# Designing a minibinder against a DUF1874 protein

The surface this binder covers is a patchwork of loops, short helices and strands on a DUF1874 domain-containing protein from Katanobacteria. It offers exposed backbone, hydrophobic patches, a small polar cluster and a pair of arginines. The 70-residue binder meets it mainly through its fourth helix.

Target sequence: MEDKMATTFVGLALADGMFSETATATRRPLTVEEAKNLVEGGVESCCNPSHRTTLDALQQKFGIVVPIPEKAPFVKLTSGDCLIVLSARFPRRLNEGETWNADDVAKAEFKFGLWEIN

Starting binder: SDVEEFSVKESKKNIDKVIEEAKKKGLKRVIFKDEFGETFTVSAEMLFEWPEEVLAMLDYYAAKAEKKRQ

All structures and binding effects here are computed, not measured, and may be mistaken. Each design makes substitutions in the current lead, the best binder so far, which is initially the starting sequence.

## The fourth helix and its surroundings

Briefly, what do glutamate 38 to lysine and proline 51 to methionine do to binding?

Result: They are predicted to impair it greatly. In the lead, strand residue Glu38 grazes target Gly17, while Pro51 starts the fourth helix against target Arg93. The variant has no reliable pose, and neither substitution can be singled out.

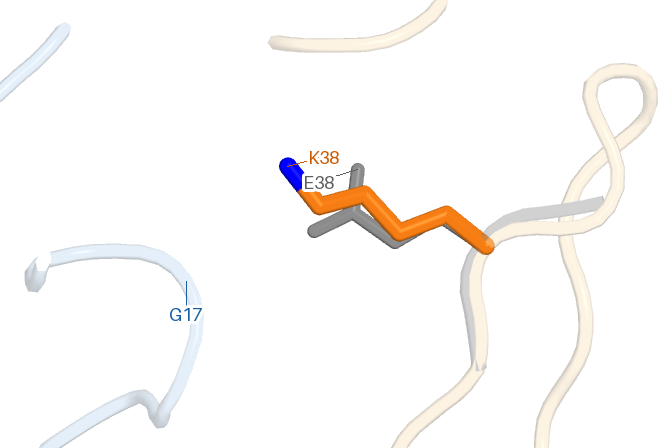
Glutamate 38 to lysine near target Gly17, overlaid on the lead's pose, with the old side chain gray, the new one orange and target residues blue. Each close-up shows one of several predicted models, with close polar atoms joined by dashes; the discussion ignores those that don't recur across predictions.

Would aspartate 59 to tyrosine with tyrosine 61 to histidine bind better or worse?

Result: Much worse, by prediction. Asp59 hydrogen-bonds to target Ser50 and His51, and Tyr61 to the backbone of target Asp16 and Gly17. Both polar attachments change at once, and no convincing complex emerges.

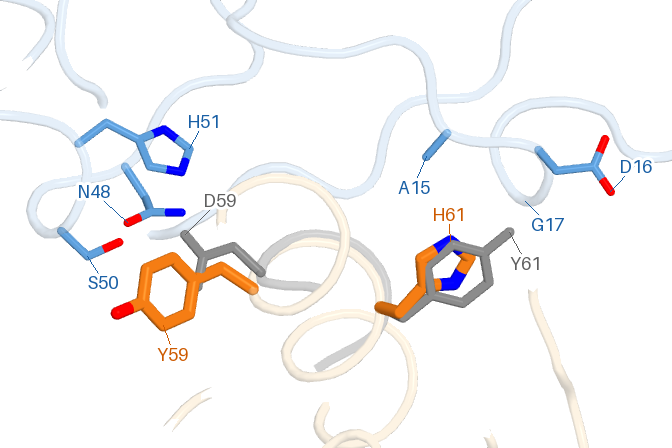
Aspartate 59 to tyrosine and tyrosine 61 to histidine, overlaid on the lead's pose near target Asp16, Gly17, Ser50 and His51.

Is the alanine 56 to serine design a worse binder than the current lead?

Result: Yes, far worse in the model. Ala56 rests against target Leu12, whereas serine leaves the placement uncertain. A hydroxyl may be costly in this greasy spot, and serine also favors helices less.

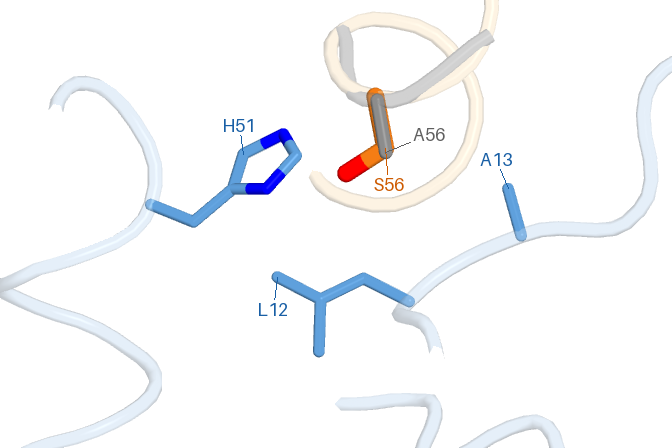
Alanine 56 to serine beside target Leu12, Ala13 and His51.

How does methionine 57 to phenylalanine affect binding?

Result: Predicted binding falls sharply. Met57 lies on target Ala13, and the variant finds no dependable fit. A rigid ring may not settle where a flexible chain can.

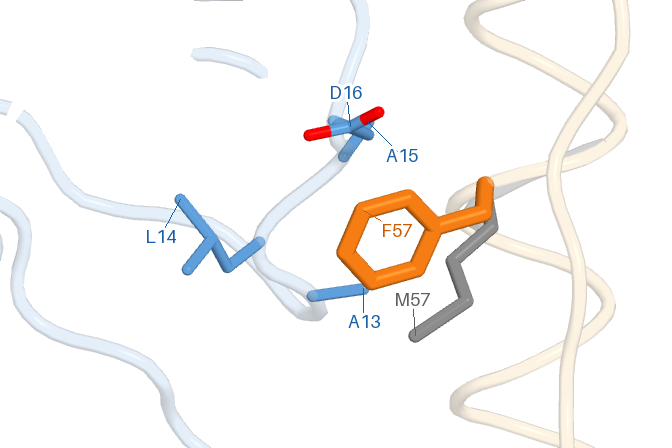
Methionine 57 to phenylalanine, overlaid on the lead's pose beside target Ala13 through Asp16.

Does glutamate 38 to lysine with proline 51 to histidine bind better or worse?

Result: Much worse, the model suggests, with no trustworthy pose. Pro51's contact with target Arg93 could matter, but the accompanying charge reversal again clouds the cause.

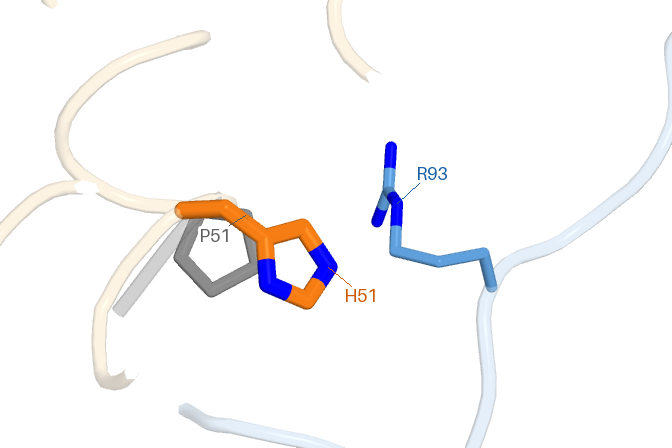
Proline 51 to histidine, overlaid on the lead's pose near target Arg93.

Is glutamate 38 to lysine with tyrosine 61 to arginine worse than the lead?

Result: Yes, it is predicted to be far worse, and cannot be placed reliably. Arginine removes the ring that lies on target Gly17. Still, Lys38 is never tried alone, so it could account for all three of its designs.

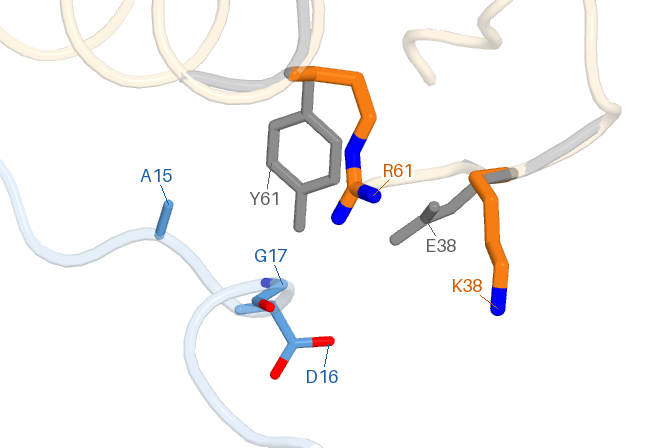
Tyrosine 61 to arginine and glutamate 38 to lysine, overlaid on the lead's pose near target Ala15, Asp16 and Gly17.

What do lysine 12 to arginine and alanine 63 to leucine do to binding?

Result: They improve predicted binding, and this design becomes the current lead. Ala63 only brushes target Ala72, but the longer leucine reaches target Phe74, a natural hydrophobic partner. Asp59 stops packing against target His51. Position 12, in the first helix, has no lasting target contact either way, so leucine is the likelier contributor, though it is not isolated.

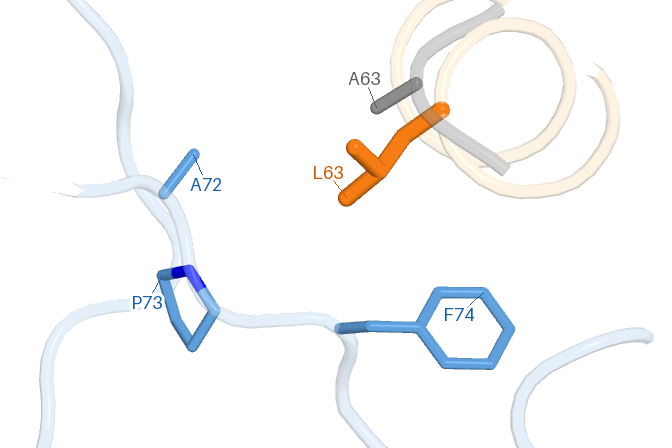
Alanine 63 to leucine beside target Ala72, Pro73 and Phe74.

## Around target Arg93

Would proline 51 to phenylalanine with leucine 55 to glutamine bind better or worse?

Result: Computed binding drops steeply. Pro51 sits against target Arg93 and Leu55 skims it, but the variant has no settled pose. Losing proline's helix-starting geometry is one possible cause.

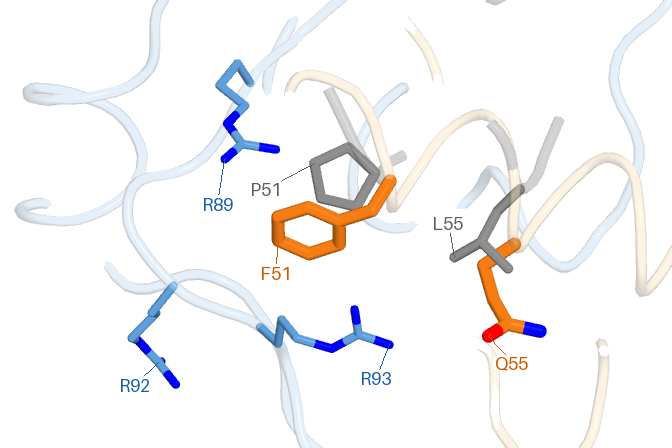
Proline 51 to phenylalanine and leucine 55 to glutamine near target Arg89, Arg92 and Arg93.

Is isoleucine 15 to tyrosine with glutamate 52 to aspartate a worse binder?

Result: Yes, far worse by prediction, with no credible placement. Ile15, in the second helix, hardly meets target Arg93, while Glu52 forms a salt bridge with it and lies against target Phe90. Either the added bulk or the shortened acid could be responsible.

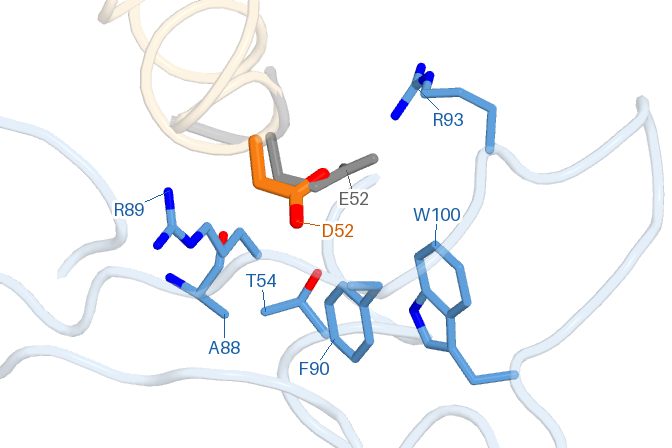
Glutamate 52 to aspartate, overlaid on the lead's pose near target Phe90, Arg93 and Trp100.

## From the polar cluster to target Phe74

What does aspartate 59 to asparagine do to binding?

Result: It is expected to impair it severely, and the pose becomes uncertain. Asparagine is nearly the same size, but swaps an accepting oxygen for a donor and loses the charge. Target Ser50 and His51 therefore seem to need the carboxylate itself.

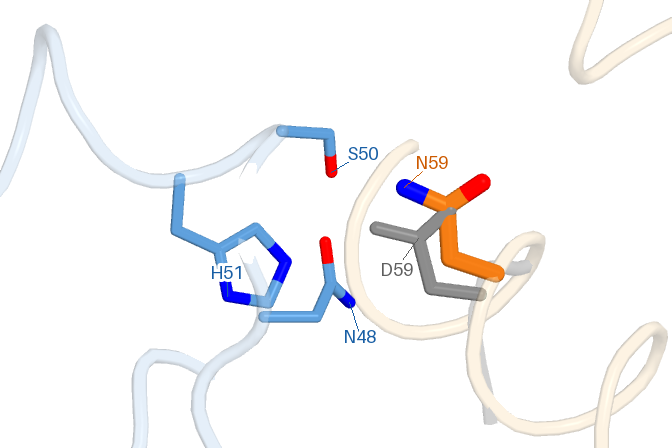
Aspartate 59 to asparagine, overlaid on the lead's pose near target Asn48, Ser50 and His51.

Does leucine 63 to tyrosine with lysine 67 to arginine bind better or worse?

Result: Much worse in the model. Tyr63 leaves target Phe74 for Asn48 and Ala72. Arg67 keeps target Phe74, adds Lys71 and hydrogen-bonds to the Ala72 backbone. Asp59 regains its packing on target His51, but binder Tyr60 loses Phe74. The new contacts may not repay the poorer coverage of that ring.

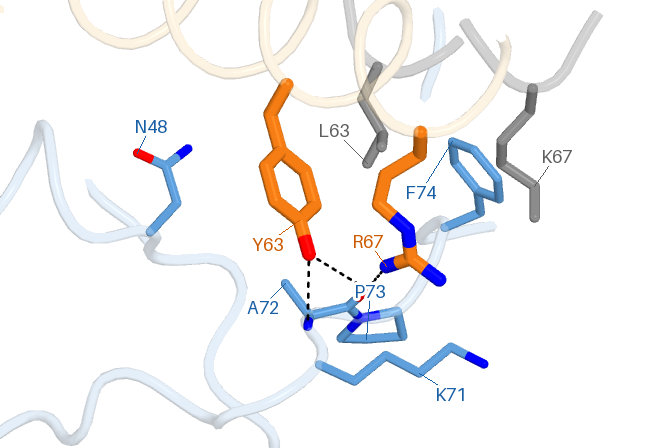
Leucine 63 to tyrosine and lysine 67 to arginine beside target Asn48 and Lys71 through Phe74.

Is aspartate 16 to glutamate with alanine 56 to glycine worse than the lead?

Result: Yes, it is predicted to be far worse and lacks a reliable pose. The pair lengthens the acid paired with target Arg93 and removes the methyl against target Leu12. The earlier serine result makes position 56 a suspect, without clearing position 16.

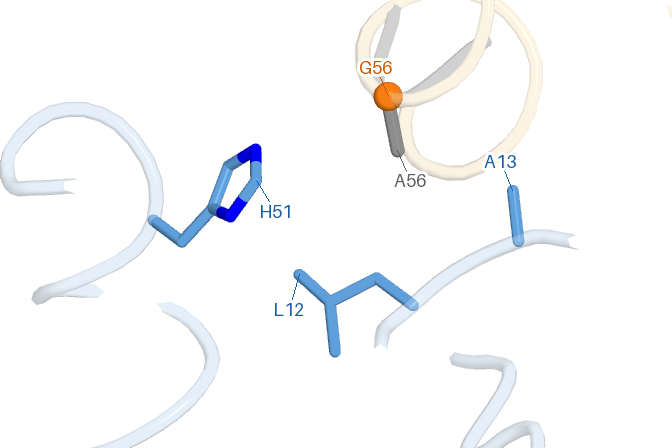
Alanine 56 to glycine, overlaid on the lead's pose near target Leu12, Ala13 and His51.

How does tyrosine 60 to tryptophan affect binding?

Result: Predicted binding improves greatly, making this the current lead. Tryptophan keeps the packing against target Ala15, Gly17, Met18 and Phe74, and the hydrogen bond to the Val75 backbone. It gives up packing on Val75 and the bond to Gly17. The gain is not obvious from those contacts, but the broader ring may fill the site better.

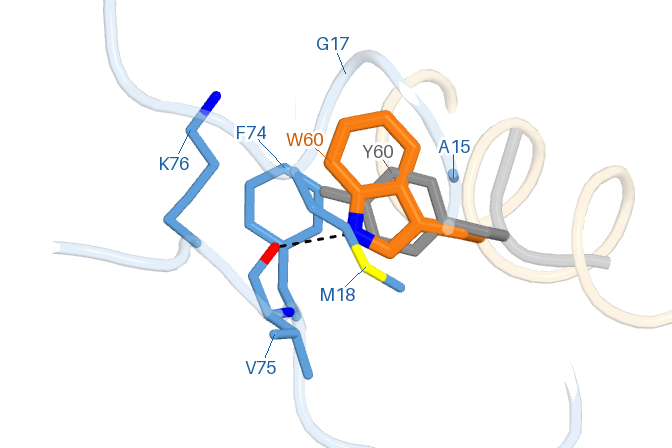
Tyrosine 60 to tryptophan among target Ala15, Gly17, Met18, Phe74, Val75 and Lys76.

## Target Arg89 and the interface edges

Would glutamate 49 to aspartate with lysine 64 to asparagine bind better or worse?

Result: Better, by prediction, and both substitutions enter the current lead. Asp49, in the third helix, preserves the salt bridge to target Arg89. Asn64 still meets target Phe74, and Trp60 now reaches target Lys76. Removing a positive charge near that lysine may help, though the two effects cannot be separated.

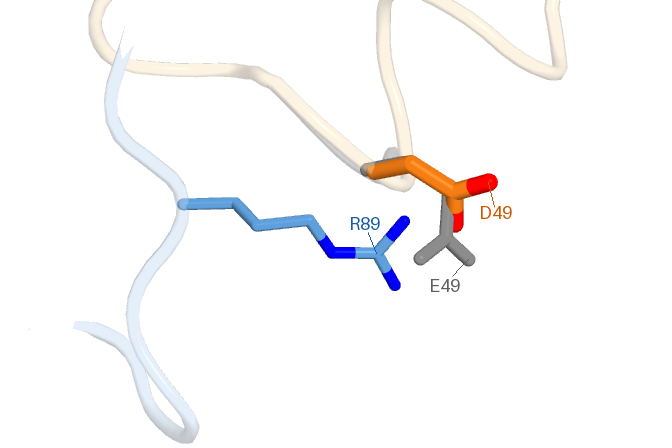
Glutamate 49 to aspartate beside target Arg89.

Is aspartate 49 to asparagine a worse binder?

Result: No, it is modelled as about equivalent, so the lead keeps aspartate. A hydrogen bond replaces the salt bridge to target Arg89, and the packing remains. Unlike position 59, this site apparently manages without a charge.

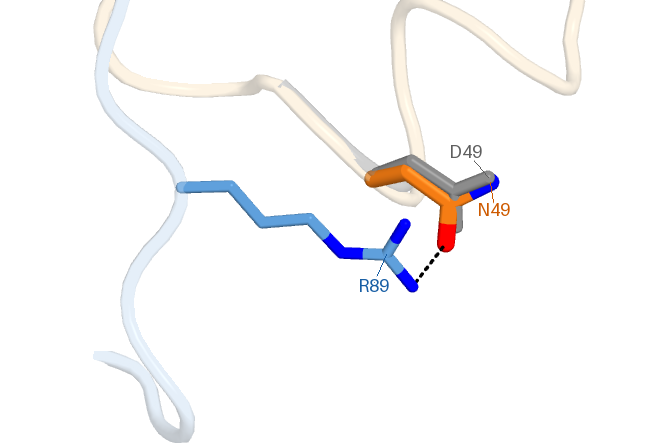
Aspartate 49 to asparagine beside target Arg89.

What do isoleucine 19 to valine and asparagine 64 to arginine do to binding?

Result: They weaken it in the model. Position 19, in the second helix, loses its faint touch on target Arg93, while Arg64 retains target Phe74. Tyr61 gains contacts with target Asp16 and Gly17, but Trp60 loses target Lys76. This fits the idea that positive charge at 64 is unwelcome, without proving it.

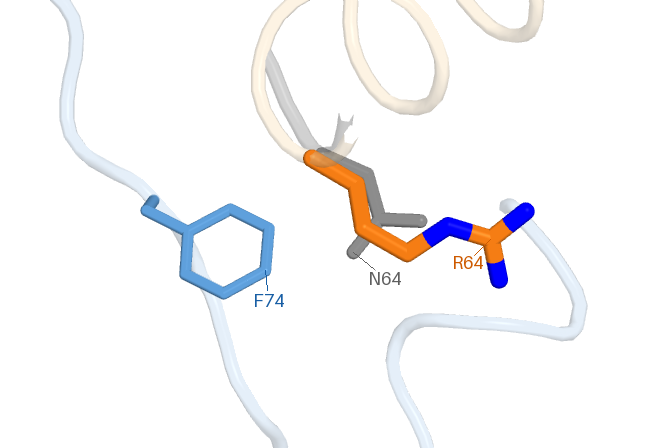
Asparagine 64 to arginine beside target Phe74.

## The binder's acidic contacts

Does aspartate 59 to tyrosine alone bind better or worse?

Result: Far worse, the model predicts, with no dependable pose. Asp59 now hydrogen-bonds to target Asn48, Ser50 and His51, a network that a bulky neutral ring is unlikely to reproduce.

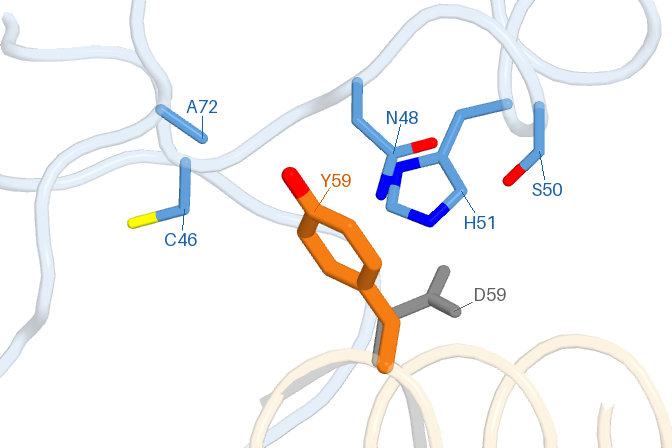
Aspartate 59 to tyrosine, overlaid on the lead's pose near target Asn48, Ser50 and His51.

Is glutamate 52 to aspartate with leucine 63 to methionine worse than the lead?

Result: No, predicted binding is about the same, and the lead stands. Asp52 keeps the salt bridge to target Arg93 but loses Phe90. Met63 packs against target Phe74, which leucine only grazes in this lead, and Asp59 loses its bond to target Ser50. Since Asp52 is tolerated here, Tyr15 looks the likelier cause of the earlier drop, although the background differs.

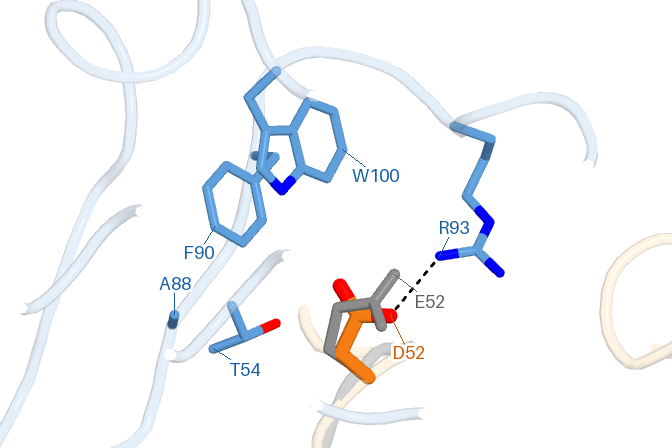
Glutamate 52 to aspartate near target Phe90, Arg93 and Trp100.

What do aspartate 49 to valine and glutamate 52 to arginine do to binding?

Result: Computed binding drops sharply, leaving no convincing pose. Both acids that pair with target Arg89 and Arg93 here are removed, and the new arginine probably adds repulsion.

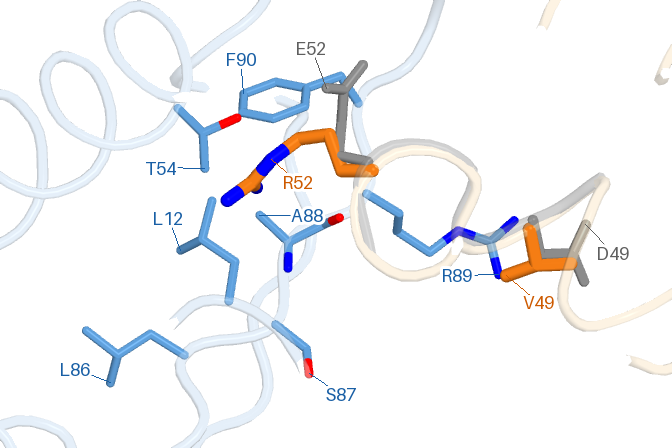
Glutamate 52 to arginine and aspartate 49 to valine, overlaid on the lead's pose near target Ser87 through Phe90.

## What this target wants

The best design carries lysine 12 to arginine, glutamate 49 to aspartate, tyrosine 60 to tryptophan, alanine 63 to leucine and lysine 64 to asparagine. It is predicted to bind far better than the start, with a confidently modelled interface.

Final binder: SDVEEFSVKESRKNIDKVIEEAKKKGLKRVIFKDEFGETFTVSAEMLFDWPEEVLAMLDWYALNAEKKRQ

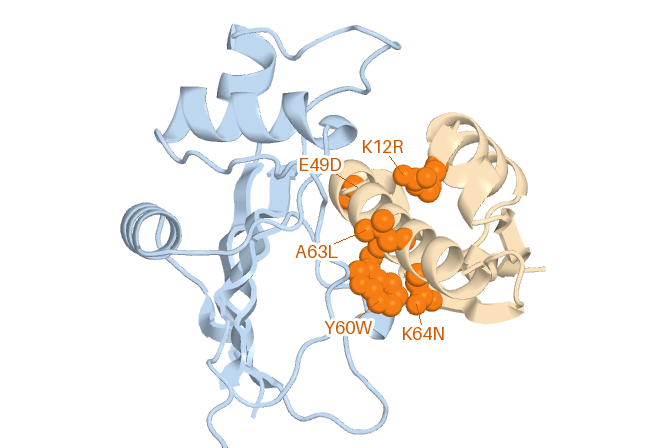
The final complex, with the target pale blue, the binder pale orange and substituted side chains as orange spheres.

The predictions favor a helix with alanine at 56 against target Leu12, aspartate at 59 in the polar cluster, and tryptophan at 60 between target Met18 and Phe74. Leucine or methionine suits position 63, and neutral asparagine appears to suit 64.

Facing the target's arginines, the favored designs keep acids at 16 and 52, while 49 accepts an acid or asparagine. Binder Trp50 lies across the target strands and Glu53 hydrogen-bonds to target Ser87, though neither is varied.

The clearest things to avoid, by prediction, are serine at 56, phenylalanine at 57, and asparagine or tyrosine at 59. Paired substitutions also argue, less firmly, against replacing Pro51 or Tyr61, adding a tyrosine at 15 or 63, or placing positive charge at 38, 52 or 64.